# A minibinder for a putative pre-16S rRNA nuclease

Our target was a putative pre-16S rRNA nuclease from Bacteroidota.

Target sequence: MARIMAIDYGGKRTGLAVTDPLQIIANGLTTVDTKELFPFLKNYFSKEQVELVIIGEPKNWDESDTHATPLVKKFIEKFKKDFPGIPLLTVDERYTSKMAKQAMLDMGMKKKQRQNKKLVDEIAATIILQEYMERL

Starting binder: QSLFDLIKIAVDNTDPENLMVFLIPLYVYVSKLLKKGADSKEERKDGYRAKRYLKRRLKEFLKANGDDDDDDEEEEEEEEEQ

Predicted complex (target, then binder):
Amino acid sequence: MARIMAIDYGGKRTGLAVTDPLQIIANGLTTVDTKELFPFLKNYFSKEQVELVIIGEPKNWDESDTHATPLVKKFIEKFKKDFPGIPLLTVDERYTSKMAKQAMLDMGMKKKQRQNKKLVDEIAATIILQEYMERL
Amino acid sequence: QSLFDLIKIAVDNTDPENLMVFLIPLYVYVSKLLKKGADSKEERKDGYRAKRYLKRRLKEFLKANGDDDDDDEEEEEEEEEQ
């Protein structure tokens, strides 16, 4: 087996999570500046076997019927061009950042820790991956 | 084995530096499980036990790694929020 990666894609920051090679546990990997995302992915895929990438769409209540934001669509096009051997799956994760922040509050984290945007993004990516694994 | 036992084992085998990004998604998972399995008394009891454990471990982690700057922060309510 190879790893599964989840991406919580954002305009400024992108949270990343991966499984182990046996796909048993979802772990946070890192949060990167989005403009550095593709160099990071290229380097990571050269060192680790990833068989599937899952991307969460940060959907809002979008009154248009566009299912993916233009930002995510551009990411998907570039991903398929740069990494054609790796399947990409989109999932609806409109509320993962809210779930992460609410859990942090419930668990007693202080305001300063809850406002750590890179941490929140990494946790959100982990939740995306965990939810996907729950369906296997 | 109970869900609590499995969670405890997984947390005990996680590198300390990764605990925060590991504990919080598990808390979300158990919270969702409690909503789904609310009609089983044993599952509910086990889920609450797991949630208390996860909160305790996160508090211990935060104290070990940055408690000095957080201890006196009142829980001010910044307004709700953002």

Every structure and every effect on binding you will hear about was computed, not measured in an experiment.

## The binder's helices and acidic tail

We began with Ser2→Thr, Leu26→Ile and Val28→Ala. The binder's Ser2 had no steady contact, Leu26 grazed the target's Gln130, and Val28 rested on its Met99. This mutant was predicted to bind as well as its parent, the best design so far, so the parent stayed. Thr2 and Ile26 behaved like their predecessors, while Ala28 only brushed the target's Met99, Ala103 and Ile127. Valine's extra bulk seemed dispensable.

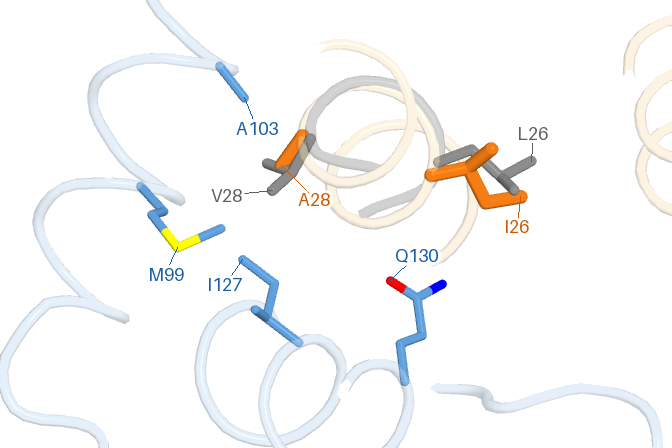
Val28→Ala and Leu26→Ile near the target's Met99, Ala103, Ile127 and Gln130, with old side chains gray, new ones orange and target residues blue. In every panel, a dashed line is a polar contact in that particular model; the text goes by what most predictions agree on, which may be fewer bonds.

Next came Lys55→Phe, in the binder's third helix, where the lysine lay against the target's Met107. Following this swap, the modelled complex was far less stable, and it was dropped. No reliable pose emerged, so any reason is a guess: perhaps a rigid ring could not fit where a flexible chain had lain.

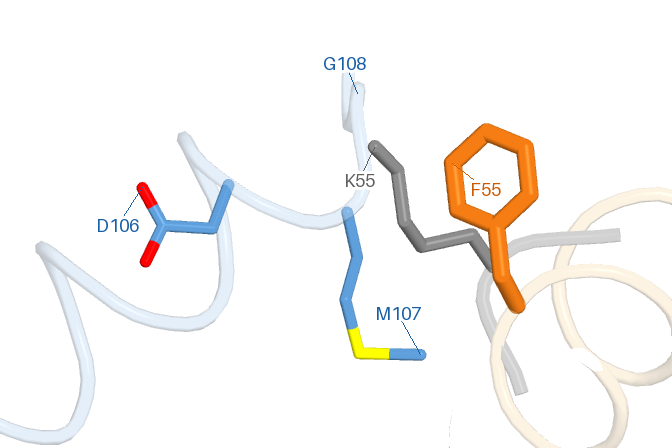
Lys55→Phe with the target's Asp106, Met107 and Gly108.

Out in the acidic tail we had Glu75→Lys and Glu76→Met. Glu75 had no lasting partner, and Glu76 just reached the target's Lys111. The pair left the binder no more or less sticky in the prediction, and was not kept. Neither new residue held a contact, suggesting these charges mattered little.

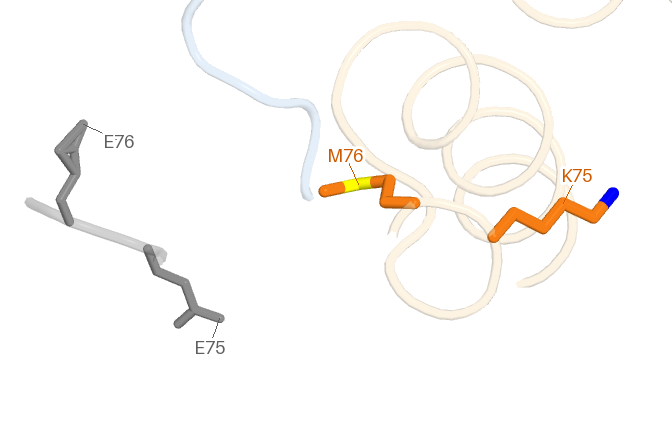
Glu75→Lys and Glu76→Met, with the old binder laid onto the new pose and no target residue close enough to draw.

Asp39→Leu changed a loop residue with no regular contact. The variant was computed to be as good a binder as the parent, which remained. The leucine likewise found nothing on the target to bury itself against.

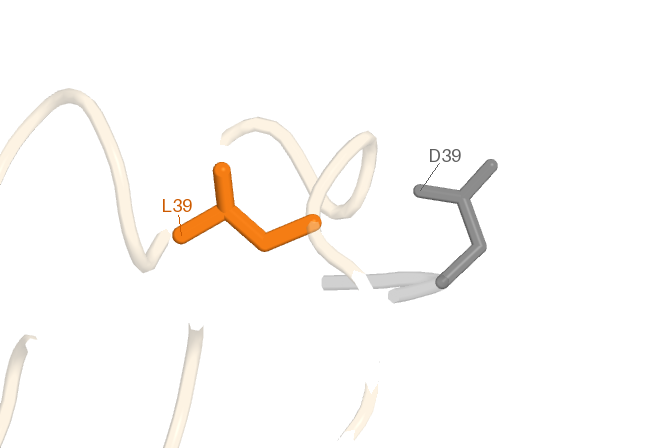
Asp39→Leu, with the old binder overlaid on the new pose and no target residue near enough to show.

Then came Tyr27→Glu, Asp70→Val and Glu76→Asp. Tyr27, in the second helix, covered the target's Ala103, Asp106 and Met107; Asp70 skimmed its Lys110 and Gln113, and Glu76 its Lys111. The predicted complex was less stable, and we kept the parent. Glu27 still touched Met107 but brought a negative charge close to Asp106, while both tail positions lost touch. Repulsion and the missing ring were the likely culprits, though no swap was tested alone.

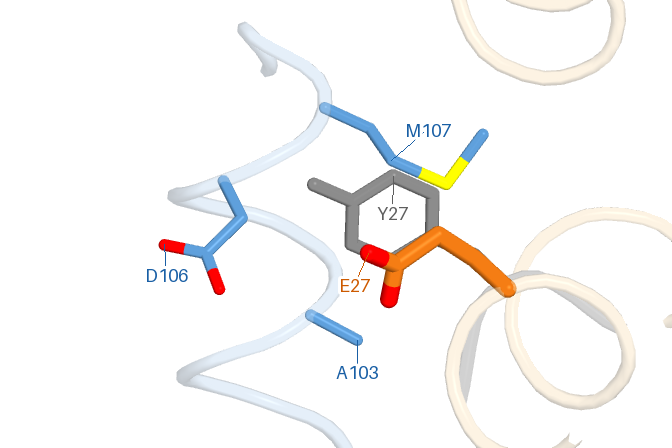
Tyr27→Glu beside the target's Ala103, Asp106 and Met107.

Asp69→Gln and Glu78→Gln neutralized tail residues that had faint contact with the target's Lys112 and Lys111, respectively. Predicted stickiness hardly moved, and the parent stayed. Neither glutamine engaged the target, so those glancing contacts were probably worth little.

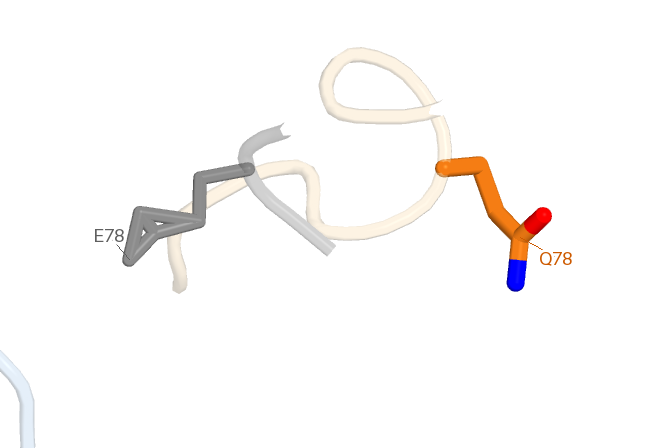
Glu78→Gln, with the old binder superposed on the new pose and no target residue within drawing range.

## The second helix and its neighbours

Now consider Met20→His, Pro25→Ala and Glu78→Ala. The binder's Met20 leaned on the target's Met109 and Leu119, Pro25 sat on its Ile123, Thr126 and Ile127, and Glu78 brushed its Lys111. This mutant was predicted to be a better binder, and it became the parent. His20 kept Leu119, Ala25 kept Thr126, and Ala78 made no steady contact. The binder's Asp67 also gained a backbone hydrogen bond to the target's Gln113. Shorter contact lists hardly explain a gain. Removing a proline may have relaxed the helix, but the swaps came together and shared the credit.

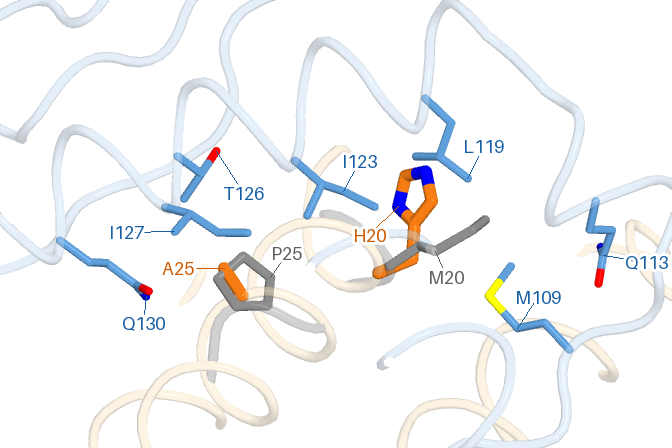
Met20→His and Pro25→Ala among target residues including Met109, Leu119, Ile123, Thr126 and Ile127.

Val21→Asp and Ala25→His followed. Val21 was tucked against the target's Glu122 and Ile123, and Ala25 against its Thr126. With these swaps, the computed complex was far less stable, and both were discarded. There was no trustworthy pose to inspect. An aspartate facing Glu122 could have been repelled, a histidine could have crowded Thr126, or both.

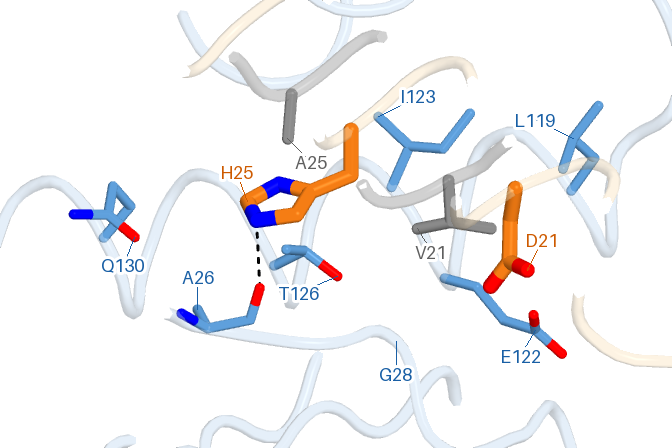
Val21→Asp and Ala25→His with target residues including Glu122, Ile123 and Thr126.

Asn18→Gln lengthened a loop residue that lightly touched the target's Gly28, Leu29 and Glu122. It made the binder about as sticky as before in the model, and was not carried forward. Gln18 settled on Gly28 while the binder's Asp67 lost its bond to Gln113, so any gain and loss were presumably small or balanced.

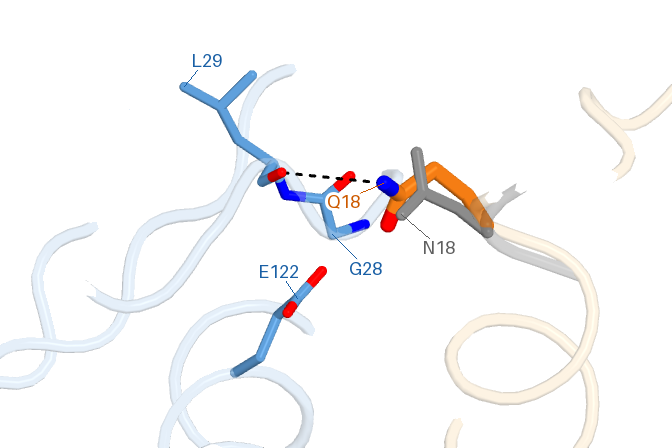
Asn18→Gln near the target's Gly28, Leu29 and Glu122.

Ile24→Tyr changed a residue nestled among the target's Met104, Met107 and Ile123. The variant was predicted to be a far worse binder, and the parent stayed. Tyr24 kept those partners and added the target's Ala103 and Met109, but the binder's Leu58 lost Met109 and Asp67 lost its hydrogen bond. Notice that touching more did not mean fitting better: the large, polar-tipped ring probably overfilled a greasy pocket.

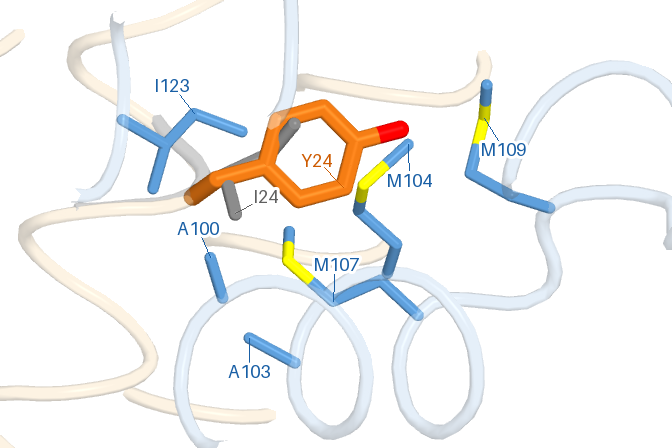
Ile24→Tyr among target residues including Met104, Met107, Met109 and Ile123.

Leu62→Phe enlarged a third-helix residue resting on the target's Gln113. Afterwards the modelled complex was about equally stable, so the leucine was retained. Phe62 also reached the target's Met109, and the binder's Asp67 traded its backbone bond to Gln113 for another hydrogen bond to that residue. This spot apparently had room for a ring but no need of one.

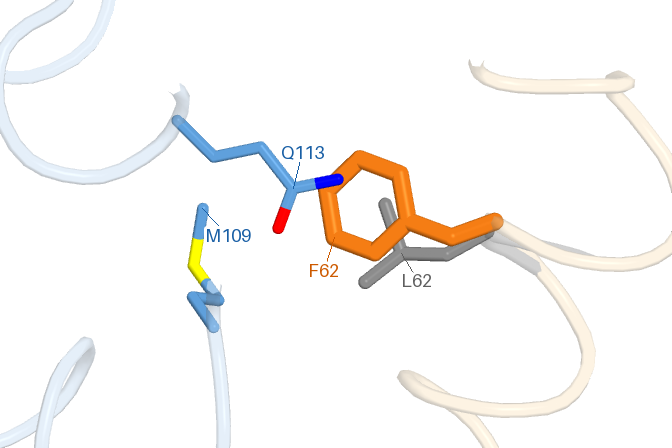
Leu62→Phe against the target's Met109 and Gln113.

Ile24→Tyr then returned alongside Asp67→Glu, altering both the residue in the methionine pocket and the one bonded to the target's Gln113. The pair rendered the binder less sticky in the prediction, and was dropped. Tyr24 again reached Met109 as the binder's Leu58 lost it, and Glu67 held no contact. The binder's Lys32 gained a salt bridge to the target's Glu134, and Lys55 a hydrogen bond to the backbone of its Asp106. These may have softened the loss compared with tyrosine alone.

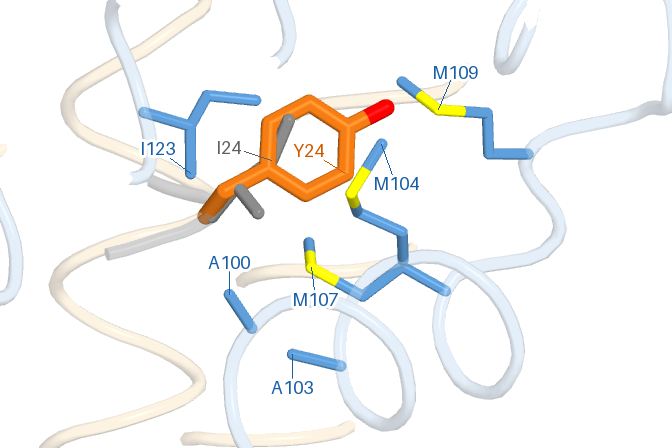
Ile24→Tyr with the target's Ala100, Ala103, Met104, Met107, Met109 and Ile123.

## Around the target's Asn27, Met107 and Gln130

Phe22→Met replaced a second-helix ring that lay on the target's Ile25. This variant was expected to bind as well as the parent, which stayed in place. Met22 merely skimmed the target's Ile25, Ala26 and Asn27, suggesting that the ring had contributed little.

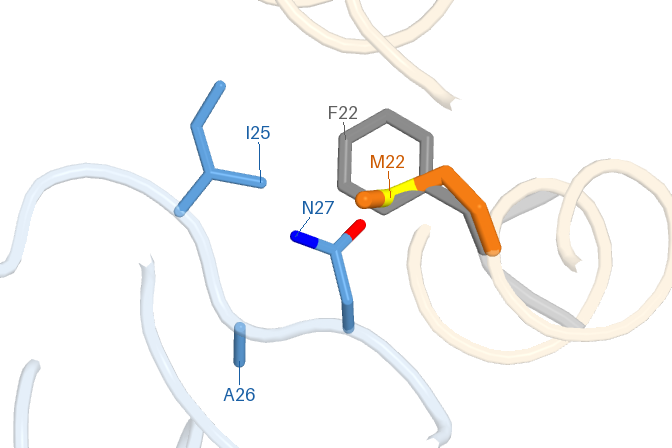
Phe22→Met beside the target's Ile25, Ala26 and Asn27.

Phe22→Leu came with Val28→Ala. Phe22 still lay on the target's Ile25, and Val28 now sat against its Met99 and Ile127. Following these swaps, the predicted complex was more stable, and this mutant became the parent. Leu22 pressed against Asn27 in a target strand and formed a backbone hydrogen bond with it, while Ala28 kept the valine's partners. The binder's Ala10 reached the target's Ile25 and Ile24 reached Met109, although Asp67 lost its bond. Smaller side chains may have let the helix seat more closely. Val28→Ala had appeared in a neutral mutant earlier, which hinted at leucine's role without isolating it.

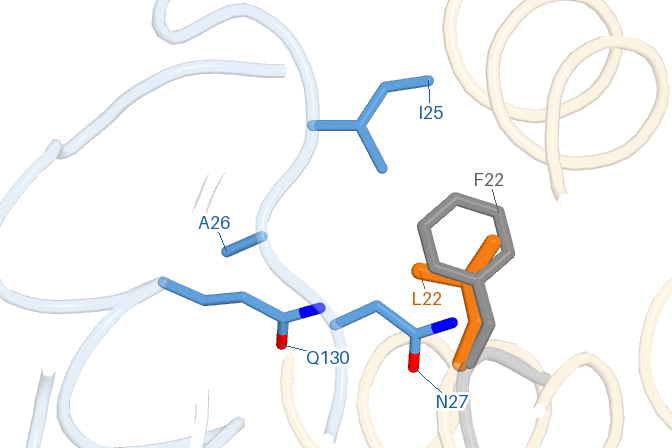
Phe22→Leu near the target's Ile25, Ala26, Asn27 and Gln130.

Thr14→Leu altered a loop residue at the fringe of the target's Ile25 and Asn27. Computed stickiness stayed about the same, and the swap was not kept. Leu14 settled onto Ile25, but the binder's Leu22 no longer packed against Asn27, plausibly an even trade.

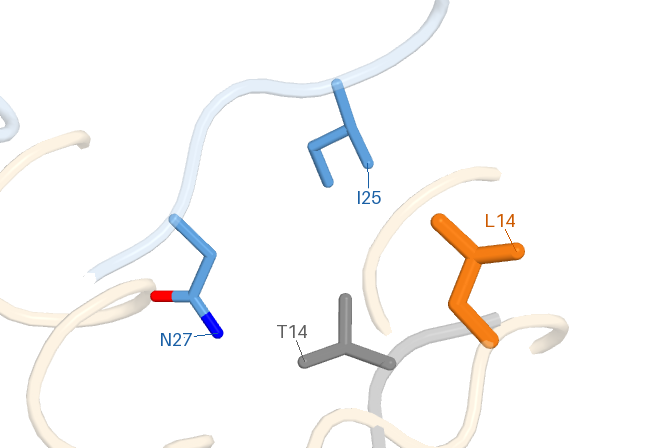
Thr14→Leu by the target's Ile25 and Asn27.

Leu54→Phe changed a third-helix residue that scarcely reached the target's Met107. The variant was a worse binder in the prediction, so the parent stayed. Phe54 got no better hold on Met107, while the binder's Asn18 and Leu22 lost their backbone bonds to the target's Asn27, and Leu22 its packing there. The added bulk may have shifted the binder's helices.

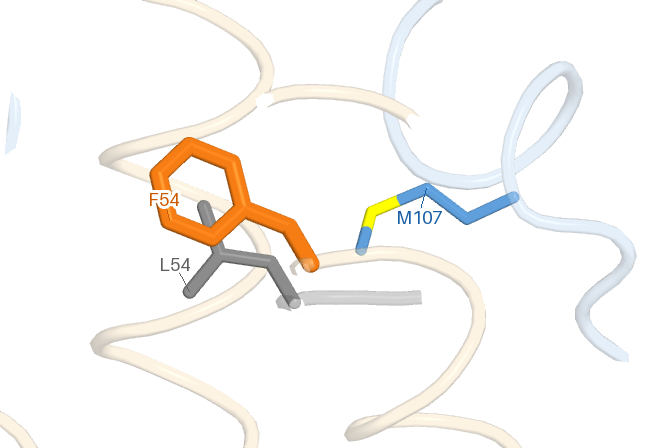
Leu54→Phe next to the target's Met107.

Then we had Leu6→Met, Ala25→Tyr and Asp69→His. The old residues rested on the target's Leu136, Thr126 and Lys110, respectively. The modelled complex was far less stable, and all were discarded. Met6 and His69 lost contact. Tyr25 touched Thr126 and hydrogen-bonded to the target's Gln130, yet the binder's hold on Asn27 through Asn18 and Leu22 disappeared. A bulky residue 25 may have propped the helix away, consistent with the earlier histidine mutant, though neither swap was tested alone.

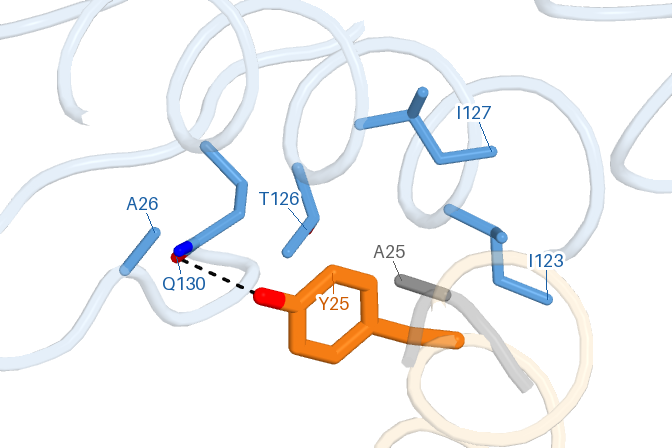
Ala25→Tyr with target residues including Thr126, Ile127 and Gln130.

Tyr29→Asn replaced a second-helix ring lying on the target's Glu131 and Leu136. It rendered the binder stickier in the prediction, and was kept. Asn29 still touched Leu136 and hydrogen-bonded to the target's Gln130 and the backbone of its Ile127. The binder's Val21 gained Thr126, Ala25 gained Ile127, and Leu26 formed a backbone bond to Gln130, while Ala10 lost its packing on Ile25 and Lys32 on Glu131. The short amide probably let the helices draw together while satisfying nearby polar groups.

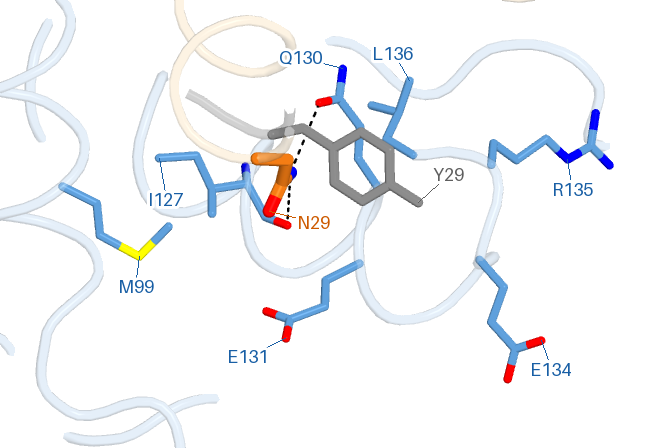
Tyr29→Asn among target residues including Ile127, Gln130, Glu131 and Leu136.

## The whole interface

That mutant was the best overall, carrying Met20→His, Phe22→Leu, Pro25→Ala, Val28→Ala, Tyr29→Asn and Glu78→Ala. It was predicted to bind far better than the starting design, with a confidently modelled interface.

Final binder: QSLFDLIKIAVDNTDPENLHVLLIALYANVSKLLKKGADSKEERKDGYRAKRYLKRRLKEFLKANGDDDDDDEEEEEAEEEQ

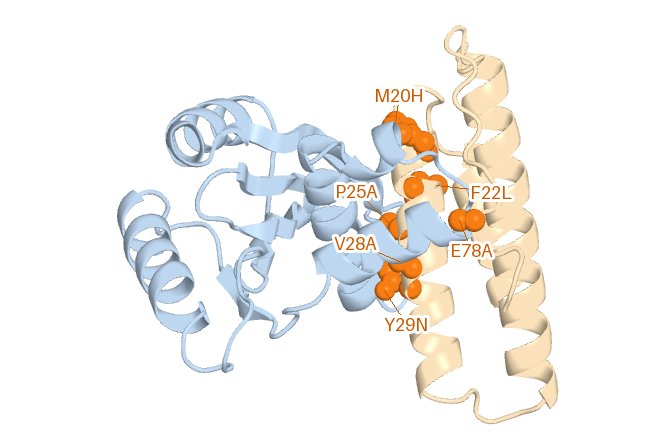
The final complex, with the target pale blue, the binder pale orange and side chains that differ from the start as orange spheres.

So what did this target want? The predictions favored a closely seated second helix. Its core was aliphatic, with Val21 against the target's Glu122, Ile123 and Thr126, and Ile24 in the methionine-rich pocket. They favored designs with small residues at binder positions 25 and 28, leucine at 22 beside the target's Asn27, and a short hydrogen-bonding amide at 29 facing Gln130.

Around that core, the binder's His20 rested on Leu119, Tyr27 covered Ala103 and Met107, and Lys32 paired with Glu131. A flexible Lys55 and a hydrophobic Leu58 met Met107 from the third helix, while Asn18 bonded to the target's Asn27 and Gly28. Swaps confined to the acidic tail made little predicted difference.

The predictions argued against aromatic rings at binder positions 24, 54 and 55. Less certainly, since those swaps came in company, they argued against bulk at 25 and against acids at 21 and 27, which faced the target's own Glu122 and Asp106.